# Side-chain choices in a minibinder for RecR

The target was recombination protein RecR from Mycoplasmatota.

Target sequence: MFGKDYEELIAIFKTFPSVGKKQAEKFFYFLLNKDVEFLQNLSQRIIKLKQSLQPCERCNFVSPNVVCSICLDTDRSSQIMLVESSSDVTKLENLKFYQGKYFVFDYKKGVPEQHLNTRINQLKKIIKENTELIVAFSFNIEGLVLANFVTNHKMLKDVKISKLATGIPLGAQIEYVDELTLKEAIKNRK

Starting binder sequence: SLEAYAQGVDPRRLLALLEAYAHEPGMGQELIRALVRLIRQNPRATQRQRDRADEYERLVVRRDQ

Predicted starting complex, target first:
Amino acid sequence: MFGKDYEELIAIFKTFPSVGKKQAEKFFYFLLNKDVEFLQNLSQRIIKLKQSLQPCERCNFVSPNVVCSICLDTDRSSQIMLVESSSDVTKLENLKFYQGKYFVFDYKKGVPEQHLNTRINQLKKIIKENTELIVAFSFNIEGLVLANFVTNHKMLKDVKISKLATGIPLGAQIEYVDELTLKEAIKNRK
Amino acid sequence: SLEAYAQGVDPRRLLALLEAYAHEPGMGQELIRALVRLIRQNPRATQRQRDRADEYERLVVRRDQ
């Protein structure tokens, strides 16, 4: 044991996605082996990046600009993929096969419904007559609730909405699904 | 698929979440209705579980009046 400062740092690391006690301890020992200048630089780069990014006013994807480059791309198709987080967008963009745009709900457990209503209003502003919405939320309870909320929302009743097809493992988060499975799920969407 | 996942979810988990949302300020009627629909459409749900979901929906409507 290394005292309260150690326990507090381990607790902070355990708030990271998929990080338990063992992984948090590995992060501690990695950082302990770095000099103070490395730690100072790491801290400043995180803060600077956080301060330089904002949600896109159209799609809520994290962006250095008020409107992200994806929303400004006039060569993209008329589909809008509905995702839970900006990391889902990054995943799909890195695979380079999807040609539509995105909308990020950025929904987390416990977020008030008013935040979701704000997201629906934002989404409505970018929907056009030929727009198709593709629901791509996680295959877990939270994603299921969000998908049901969106697909039954009266403001979206006249919009074509499809869902990713069979092939995605039960409980899977989109950002961890392999490229071939995602391609097939999008291609065969219903 | 998400529909296949929905059909396999234990309705007790959906009811537990519904109960939690019904007691949370800010969980509005549309989220409650989403959960109620999921329970009603779940082939594993008993009639008692469906009736319980309907009770929570009515309770939240009254809360918001």
């Amino acid at each position: 044991m290394f005292g309260k400062d150690y326990e507090e740092l381990i607790a902070i690391f355990k708030t990271f996605p998929s990080v338990g006690k063992k992984q948090a301890e590995k992060f501690f020992y990695f950082l302990l082996n770095k000099d103070v200048e490395f730690l100072q630089n790491l801290s400043q780069r995180i803060i600077k990046l956080k301060q330089s990014l904002q949600p896109c006013e159209r799609c809520n994807f994290v962006s250095p600009n008020v409107v992200c480059s994806i929303c400004l791309d006039t060569d993209r198709s008329s589909q809008i993929m509905l995702v839970e987080s900006s990391s889902d967008v990054t995943k799909l963009e890195n695979l380079k096969f999807y040609q539509g745009k995105y909308f990020v709900f950025d929904y987390k457990k416990g977020v008030p419904e008013q935040h979701l209503n704000t997201r629906i209003n934002q989404l409505k502003k970018i929907i056009k007559e030929n727009t198709e919405l593709i629901v791509a939320f996680s295959f877990n309870i939270e994603g299921l609730v969000l998908a049901n909320f969106v697909t039954n929302h009266k403001m979206l009743k006249d919009v074509k909405i499809s869902k990713l097809a069979t092939g995605i493992p039960l409980g899977a988060q989109i950002e961890y699904v392999d490229e071939l499975t995602l391609k097939e799920a999008i291609k065969n969407r219903k | 698929s998400l529909e296949a996942y929905a059909q396999g979810v234990d309705p007790r988990r959906l009811l537990a979440l519904l109960e939690a949302y019904a007691h949370e300020p800010g969980m509005g009627q549309e989220l409650i209705r989403a959960l109620v629909r999921l329970i009603r459409q779940n082939p594993r749900a008993t009639q008692r579980q469906r009736d319980r979901a309907d009770e929570y929906e009515r309770l939240v409507v009254r809360r918001d009046q």

Every structure and every effect on binding described here was computed, not measured in an experiment.

## The binder's third helix and the loop leading into it

The first step, G28V, made predicted binding weaker than in the starting design. Binder Gly28 sat in the loop just before helix 3, where its backbone formed a hydrogen bond with target Glu113. The valine variant could not be placed reliably on the target, so its contacts are unknown. Glycine fits tight spaces and backbone angles that a branched residue cannot, and this loop may have needed that freedom. The starting design remained the incumbent, the best design so far and the base for the next mutation.

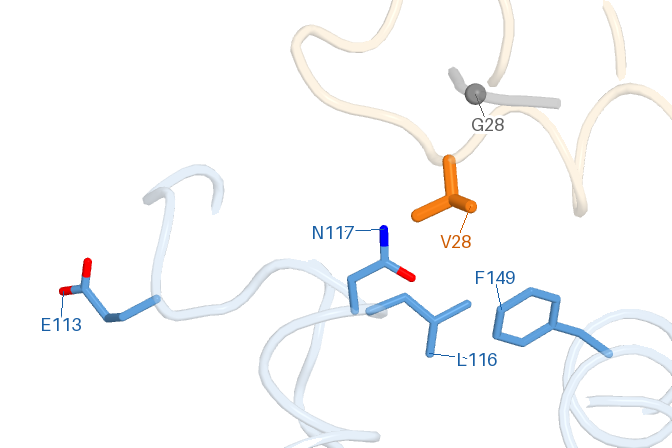
G28V beside target Glu113, Leu116, Asn117 and Phe149, with the old side chain in gray, the new one in orange and target residues in blue. Each close-up shows one of several predicted models, with close polar atoms joined by dashes; the text follows the consensus of the predictions, so the two can differ.

With R37K, predicted affinity was lower, and the arginine stayed. From helix 3, binder Arg37 had hydrogen-bonded to target Asn148 and rested against Asn152, whereas the lysine variant had no dependable modelled position. Both residues are positive, which suggests that arginine's reach or its flat head of hydrogen-bond donors mattered beyond charge alone.

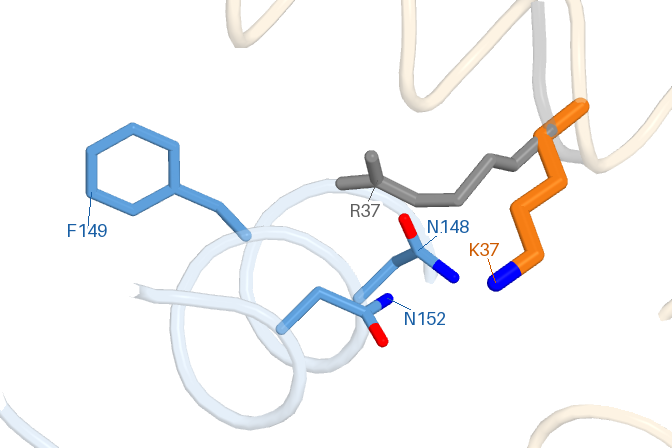
R37K with target Asn148, Phe149 and Asn152.

The L31I variant was predicted to bind more weakly than the incumbent and was set aside. Near the start of helix 3, binder Leu31 had nestled against target Glu113, Leu116 and Phe149 while its backbone hydrogen-bonded to Glu113. How the isoleucine version would sit was unclear. The two side chains are equal in size, so the likely issue was shape: isoleucine branches closer to the backbone.

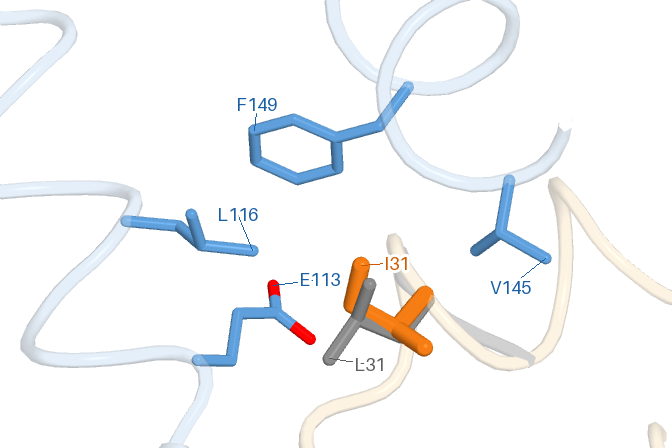
L31I with target Glu113, Leu116, Val145 and Phe149.

Farther along helix 3, Q41L was predicted to diminish binding and was dropped. Binder Gln41 had no lasting contact with the target, and the leucine variant yielded no trustworthy arrangement of the complex. The contacts do not explain this result.

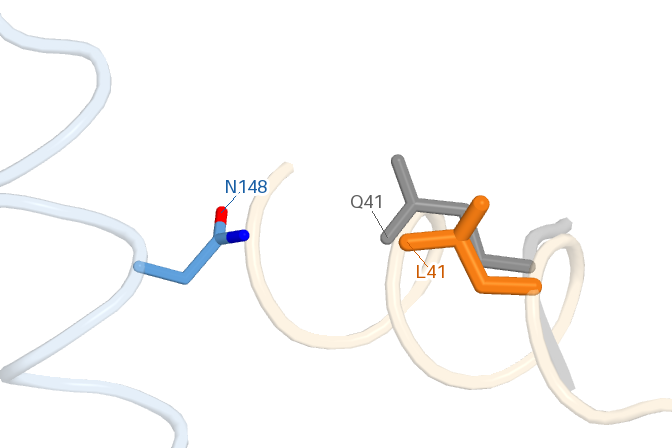
Q41L with target Asn148.

## The first helix

Y5L lowered predicted affinity, so the incumbent kept its tyrosine. In helix 1, binder Tyr5 had lain against target Phe139, Asn140, Leu144 and Leu170 and formed a hydrogen bond to the backbone of Ile141. The variant's placement was uncertain. Leucine is hydrophobic but has neither a broad ring nor a hydroxyl group, and either loss could have mattered on this partly polar patch.

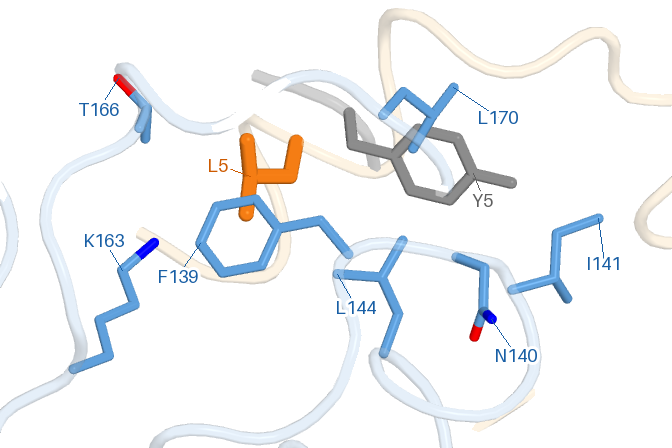
Y5L with target residues including Phe139, Asn140, Ile141, Leu144 and Leu170.

## Along the third helix

Predicted binding was stronger with Q29V, and this variant became the incumbent. At the start of binder helix 3, Gln29 had only grazed target Glu113, and Val29 did the same. The contacts offer no explanation, although an effect on the binder's own local shape is possible.

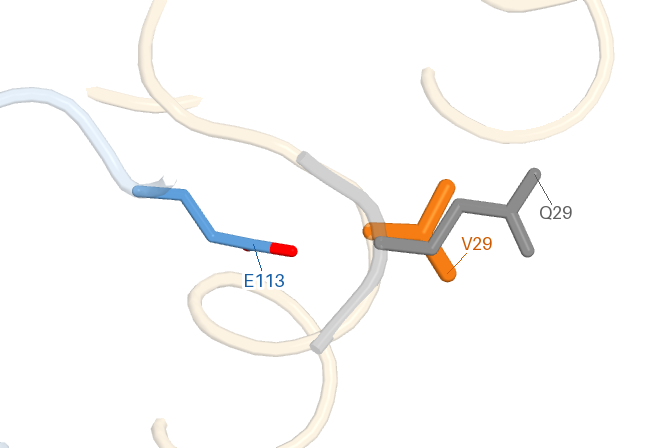
Q29V with target Glu113.

The next step, L35I, was predicted to boost binding greatly, and it was carried forward alongside Q29V. In the middle of binder helix 3, both leucine and isoleucine pressed against target Val145. The differences appeared elsewhere: binder Tyr21 traded its hydrogen bond with target Tyr107 for one with the backbone of Gly110, and binder Met27 gained contact with target Pro112. Moving the branch point may have let the binder settle better against that target loop. The same substitution had weakened predicted binding at position 31, so its value depended on its surroundings.

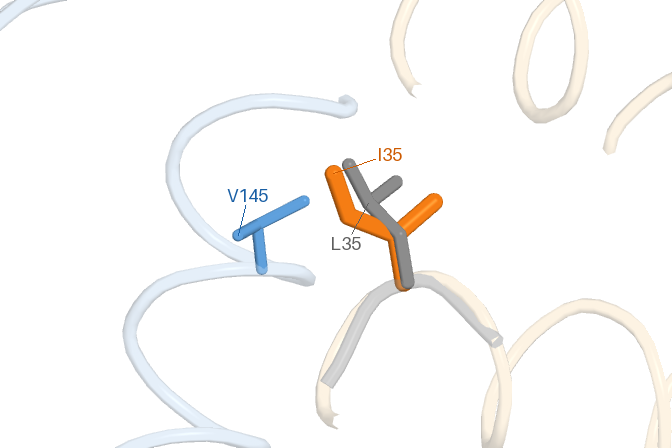
L35I with target Val145.

L38H made predicted binding far weaker and was not kept. One turn along from Ile35, binder Leu38 had covered target Leu144, Val145 and Asn148. No convincing bound arrangement emerged for the histidine variant. A polar, rigid ring was probably a poor partner for the two aliphatic side chains on this face of the target helix.

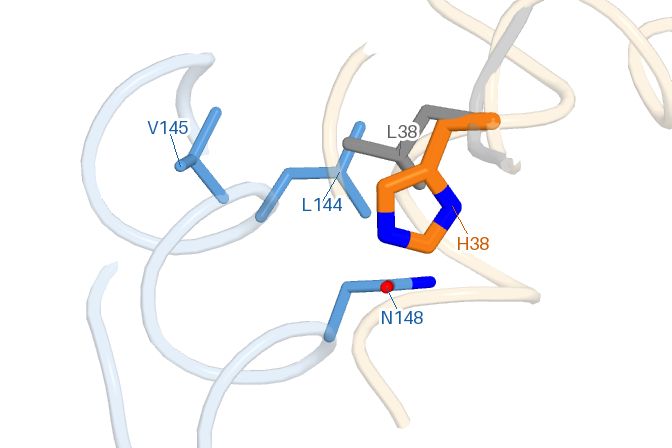
L38H, laid onto the earlier design's pose, with target Leu144, Val145 and Asn148.

## The target loop around Lys109 and Gly110

Predicted affinity was much lower after M27L, and the methionine was retained. Binder Met27, in the loop before helix 3, had stretched across target Gly110, Val111 and Pro112. Of these, Leu27 touched only Gly110, though it added a backbone-to-backbone hydrogen bond with target Glu113. Meanwhile, binder Gly26 and Gly28 lost their hydrogen bonds to Glu113, and Tyr21 lost its bond to Gly110. Methionine's flexible, unbranched chain seems to have allowed a loop arrangement that leucine disturbed.

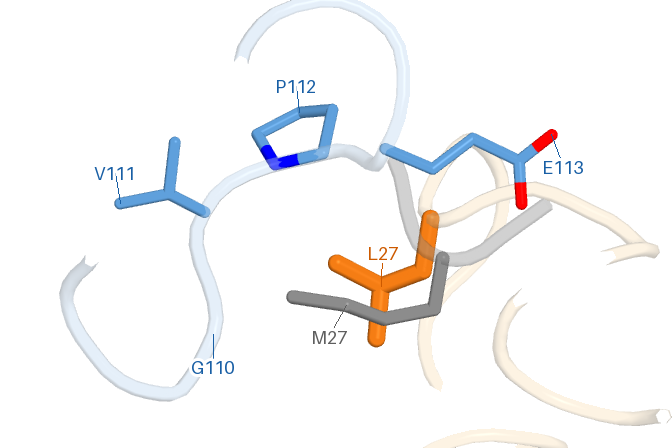
M27L with target Gly110, Val111, Pro112 and Glu113.

A20E produced a design predicted to bind more tightly, which took over as the incumbent. Binder Ala20, in helix 2, had made no consistent contact with the target. The longer, negatively charged Glu20 formed a salt bridge with target Lys109, a plausible source of the gain. Elsewhere, binder Arg37 also came to lean against target Asn148.

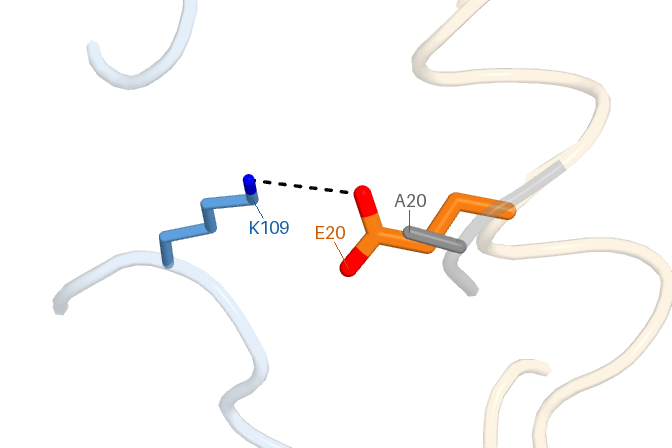
A20E with target Lys109.

Next door, Y21M was predicted to diminish binding sharply and was discarded. Binder Tyr21 had reached from helix 2 to hydrogen-bond with the backbone of target Gly110, while Met21 merely brushed target Tyr107. Binder Glu30 gained packing against target Glu113, but Met27 lost its packing against Gly110, as did Arg37 against Asn148. Methionine has no equivalent of tyrosine's hydroxyl, so the mutation probably removed an anchor to the target loop.

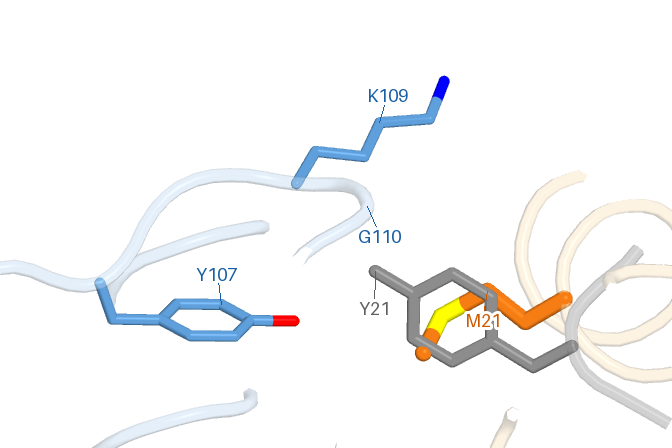
Y21M with target Tyr107, Lys109 and Gly110.

## The target surface from Phe139 to Phe149

L2P left predicted binding about the same, and the incumbent stood. At the start of helix 1, binder Leu2 had touched target Phe139 and Leu144. Pro2 kept Phe139 and met Lys163 in place of Leu144. The exchange may have been roughly even, and proline is generally easier to accommodate in a helix's first turn than in its middle.

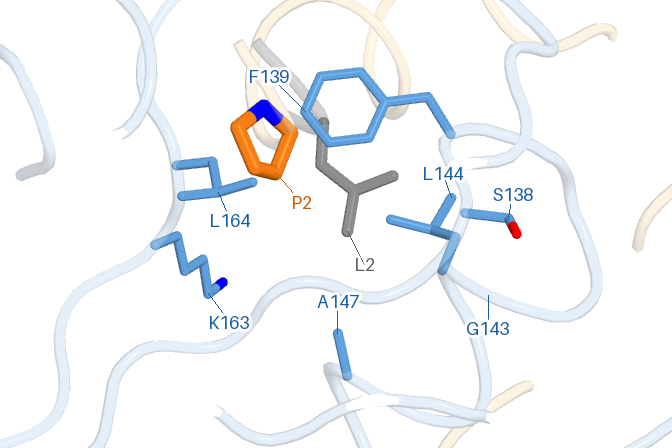
L2P with target residues including Phe139, Leu144 and Lys163.

The A34L variant was predicted to bind far more weakly, so alanine stayed. Binder Ala34, on helix 3, had tucked its methyl group against target Asn148 and Phe149. With leucine there, the binder's position on the target could not be established. The two helices probably approached too closely at this spot to admit a larger side chain.

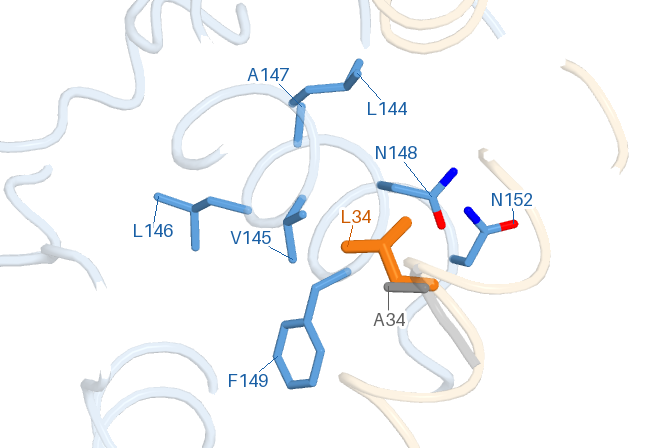
A34L, laid onto the earlier design's pose, with target residues including Val145, Asn148, Phe149 and Asn152.

## The second helix

Y21D gave much lower predicted affinity than the incumbent and was rejected. Binder Tyr21's hydrogen bond to target Gly110 disappeared, and Asp21 found no stable partner on the target. Binder Gly26 also lost its backbone bond to target Glu113, and Met27 its contact with Gly110. Aspartate is polar, but it is short and, when charged, cannot donate a hydrogen bond from its side chain. Together with Y21M, this suggested that the position needed both reach and a donor group.

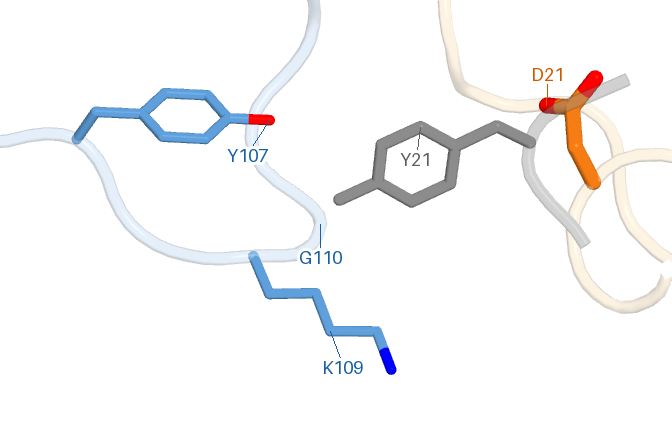
Y21D with target Tyr107, Lys109 and Gly110.

With L17R, predicted affinity was essentially unchanged, and the incumbent kept its leucine. Binder Leu17, in helix 2, had only skimmed target Lys109, Ile141 and Val145. Arg17 packed against Lys109 and Ile141 and formed a salt bridge with target Glu142. However, it also brought its positive charge close to that of Lys109, and binder Val9 lost contact with Ile141. The gains and costs may have cancelled.

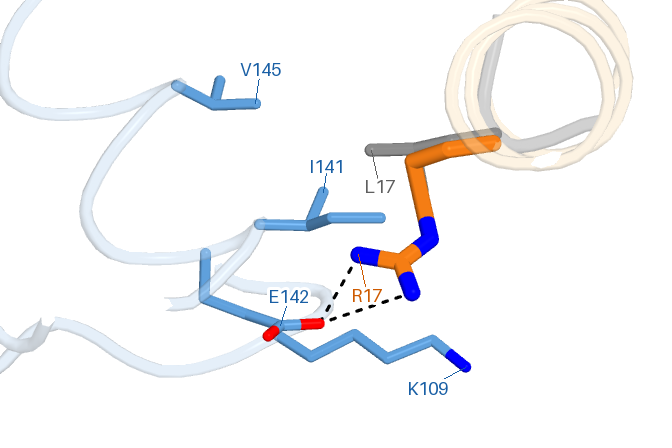
L17R with target Lys109, Ile141, Glu142 and Val145.

## The patch at target Leu116 and Phe149

L31F made predicted binding much weaker, leaving the incumbent in place. Binder Phe31 preserved leucine's contacts with target Glu113, Leu116 and Phe149, including the backbone hydrogen bond, and also reached Tyr107 and Val145. Binder Tyr21 gained contact with target Lys109, while Arg37 stopped packing against target Asn148. These contacts alone do not account for so large a drop. Read alongside L31I, the result suggests a site suited to leucine's particular shape, where touching more of the target did not mean a better fit.

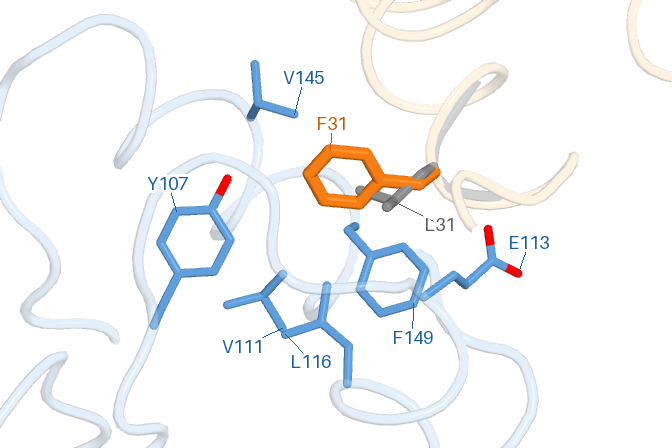
L31F with target Tyr107, Val111, Glu113, Leu116, Val145 and Phe149.

## The whole interface

The best design overall carried A20E, Q29V and L35I. It was predicted to bind far more tightly than the starting design, and its interface was modelled with confidence.

Final binder sequence: SLEAYAQGVDPRRLLALLEEYAHEPGMGVELIRAIVRLIRQNPRATQRQRDRADEYERLVVRRDQ

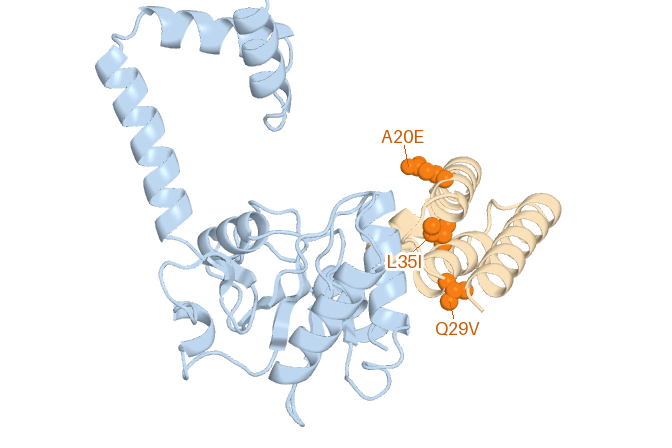
The final complex, with the target in pale blue, the binder in pale orange and the side chains changed by A20E, Q29V and L35I as orange spheres.

The predictions favored a binder whose third helix presented closely fitted hydrophobic side chains: Leu31 against target Leu116 and Phe149, a small Ala34 against Asn148 and Phe149, Ile35 on Val145, and Leu38 over Leu144 and Val145. Beside these, they preferred arginine to lysine at binder position 37, facing target Asn148. On helix 1, they preferred tyrosine to leucine at position 5, against target Phe139, Asn140 and Leu144.

Along the target stretch from Lys109 to Glu113, they favored an acidic residue at binder position 20 for Lys109, a long hydrogen-bond donor at 21 for the Gly110 backbone, and a flexible Met27 flanked by glycines whose backbones met Glu113. Valine at binder position 29 and glutamine at 41 were also preferred, for reasons the contacts did not reveal, while positions 2 and 17 each tolerated the one alternative tried.

The predictions argued against extra bulk at binder positions 28, 31 and 34, a polar ring at 38, and giving up either Tyr5 or Tyr21. They also argued against assuming that similar residues are interchangeable: at positions 27, 31 and 35, a modest change in hydrophobic shape was enough to shift predicted binding, sometimes greatly.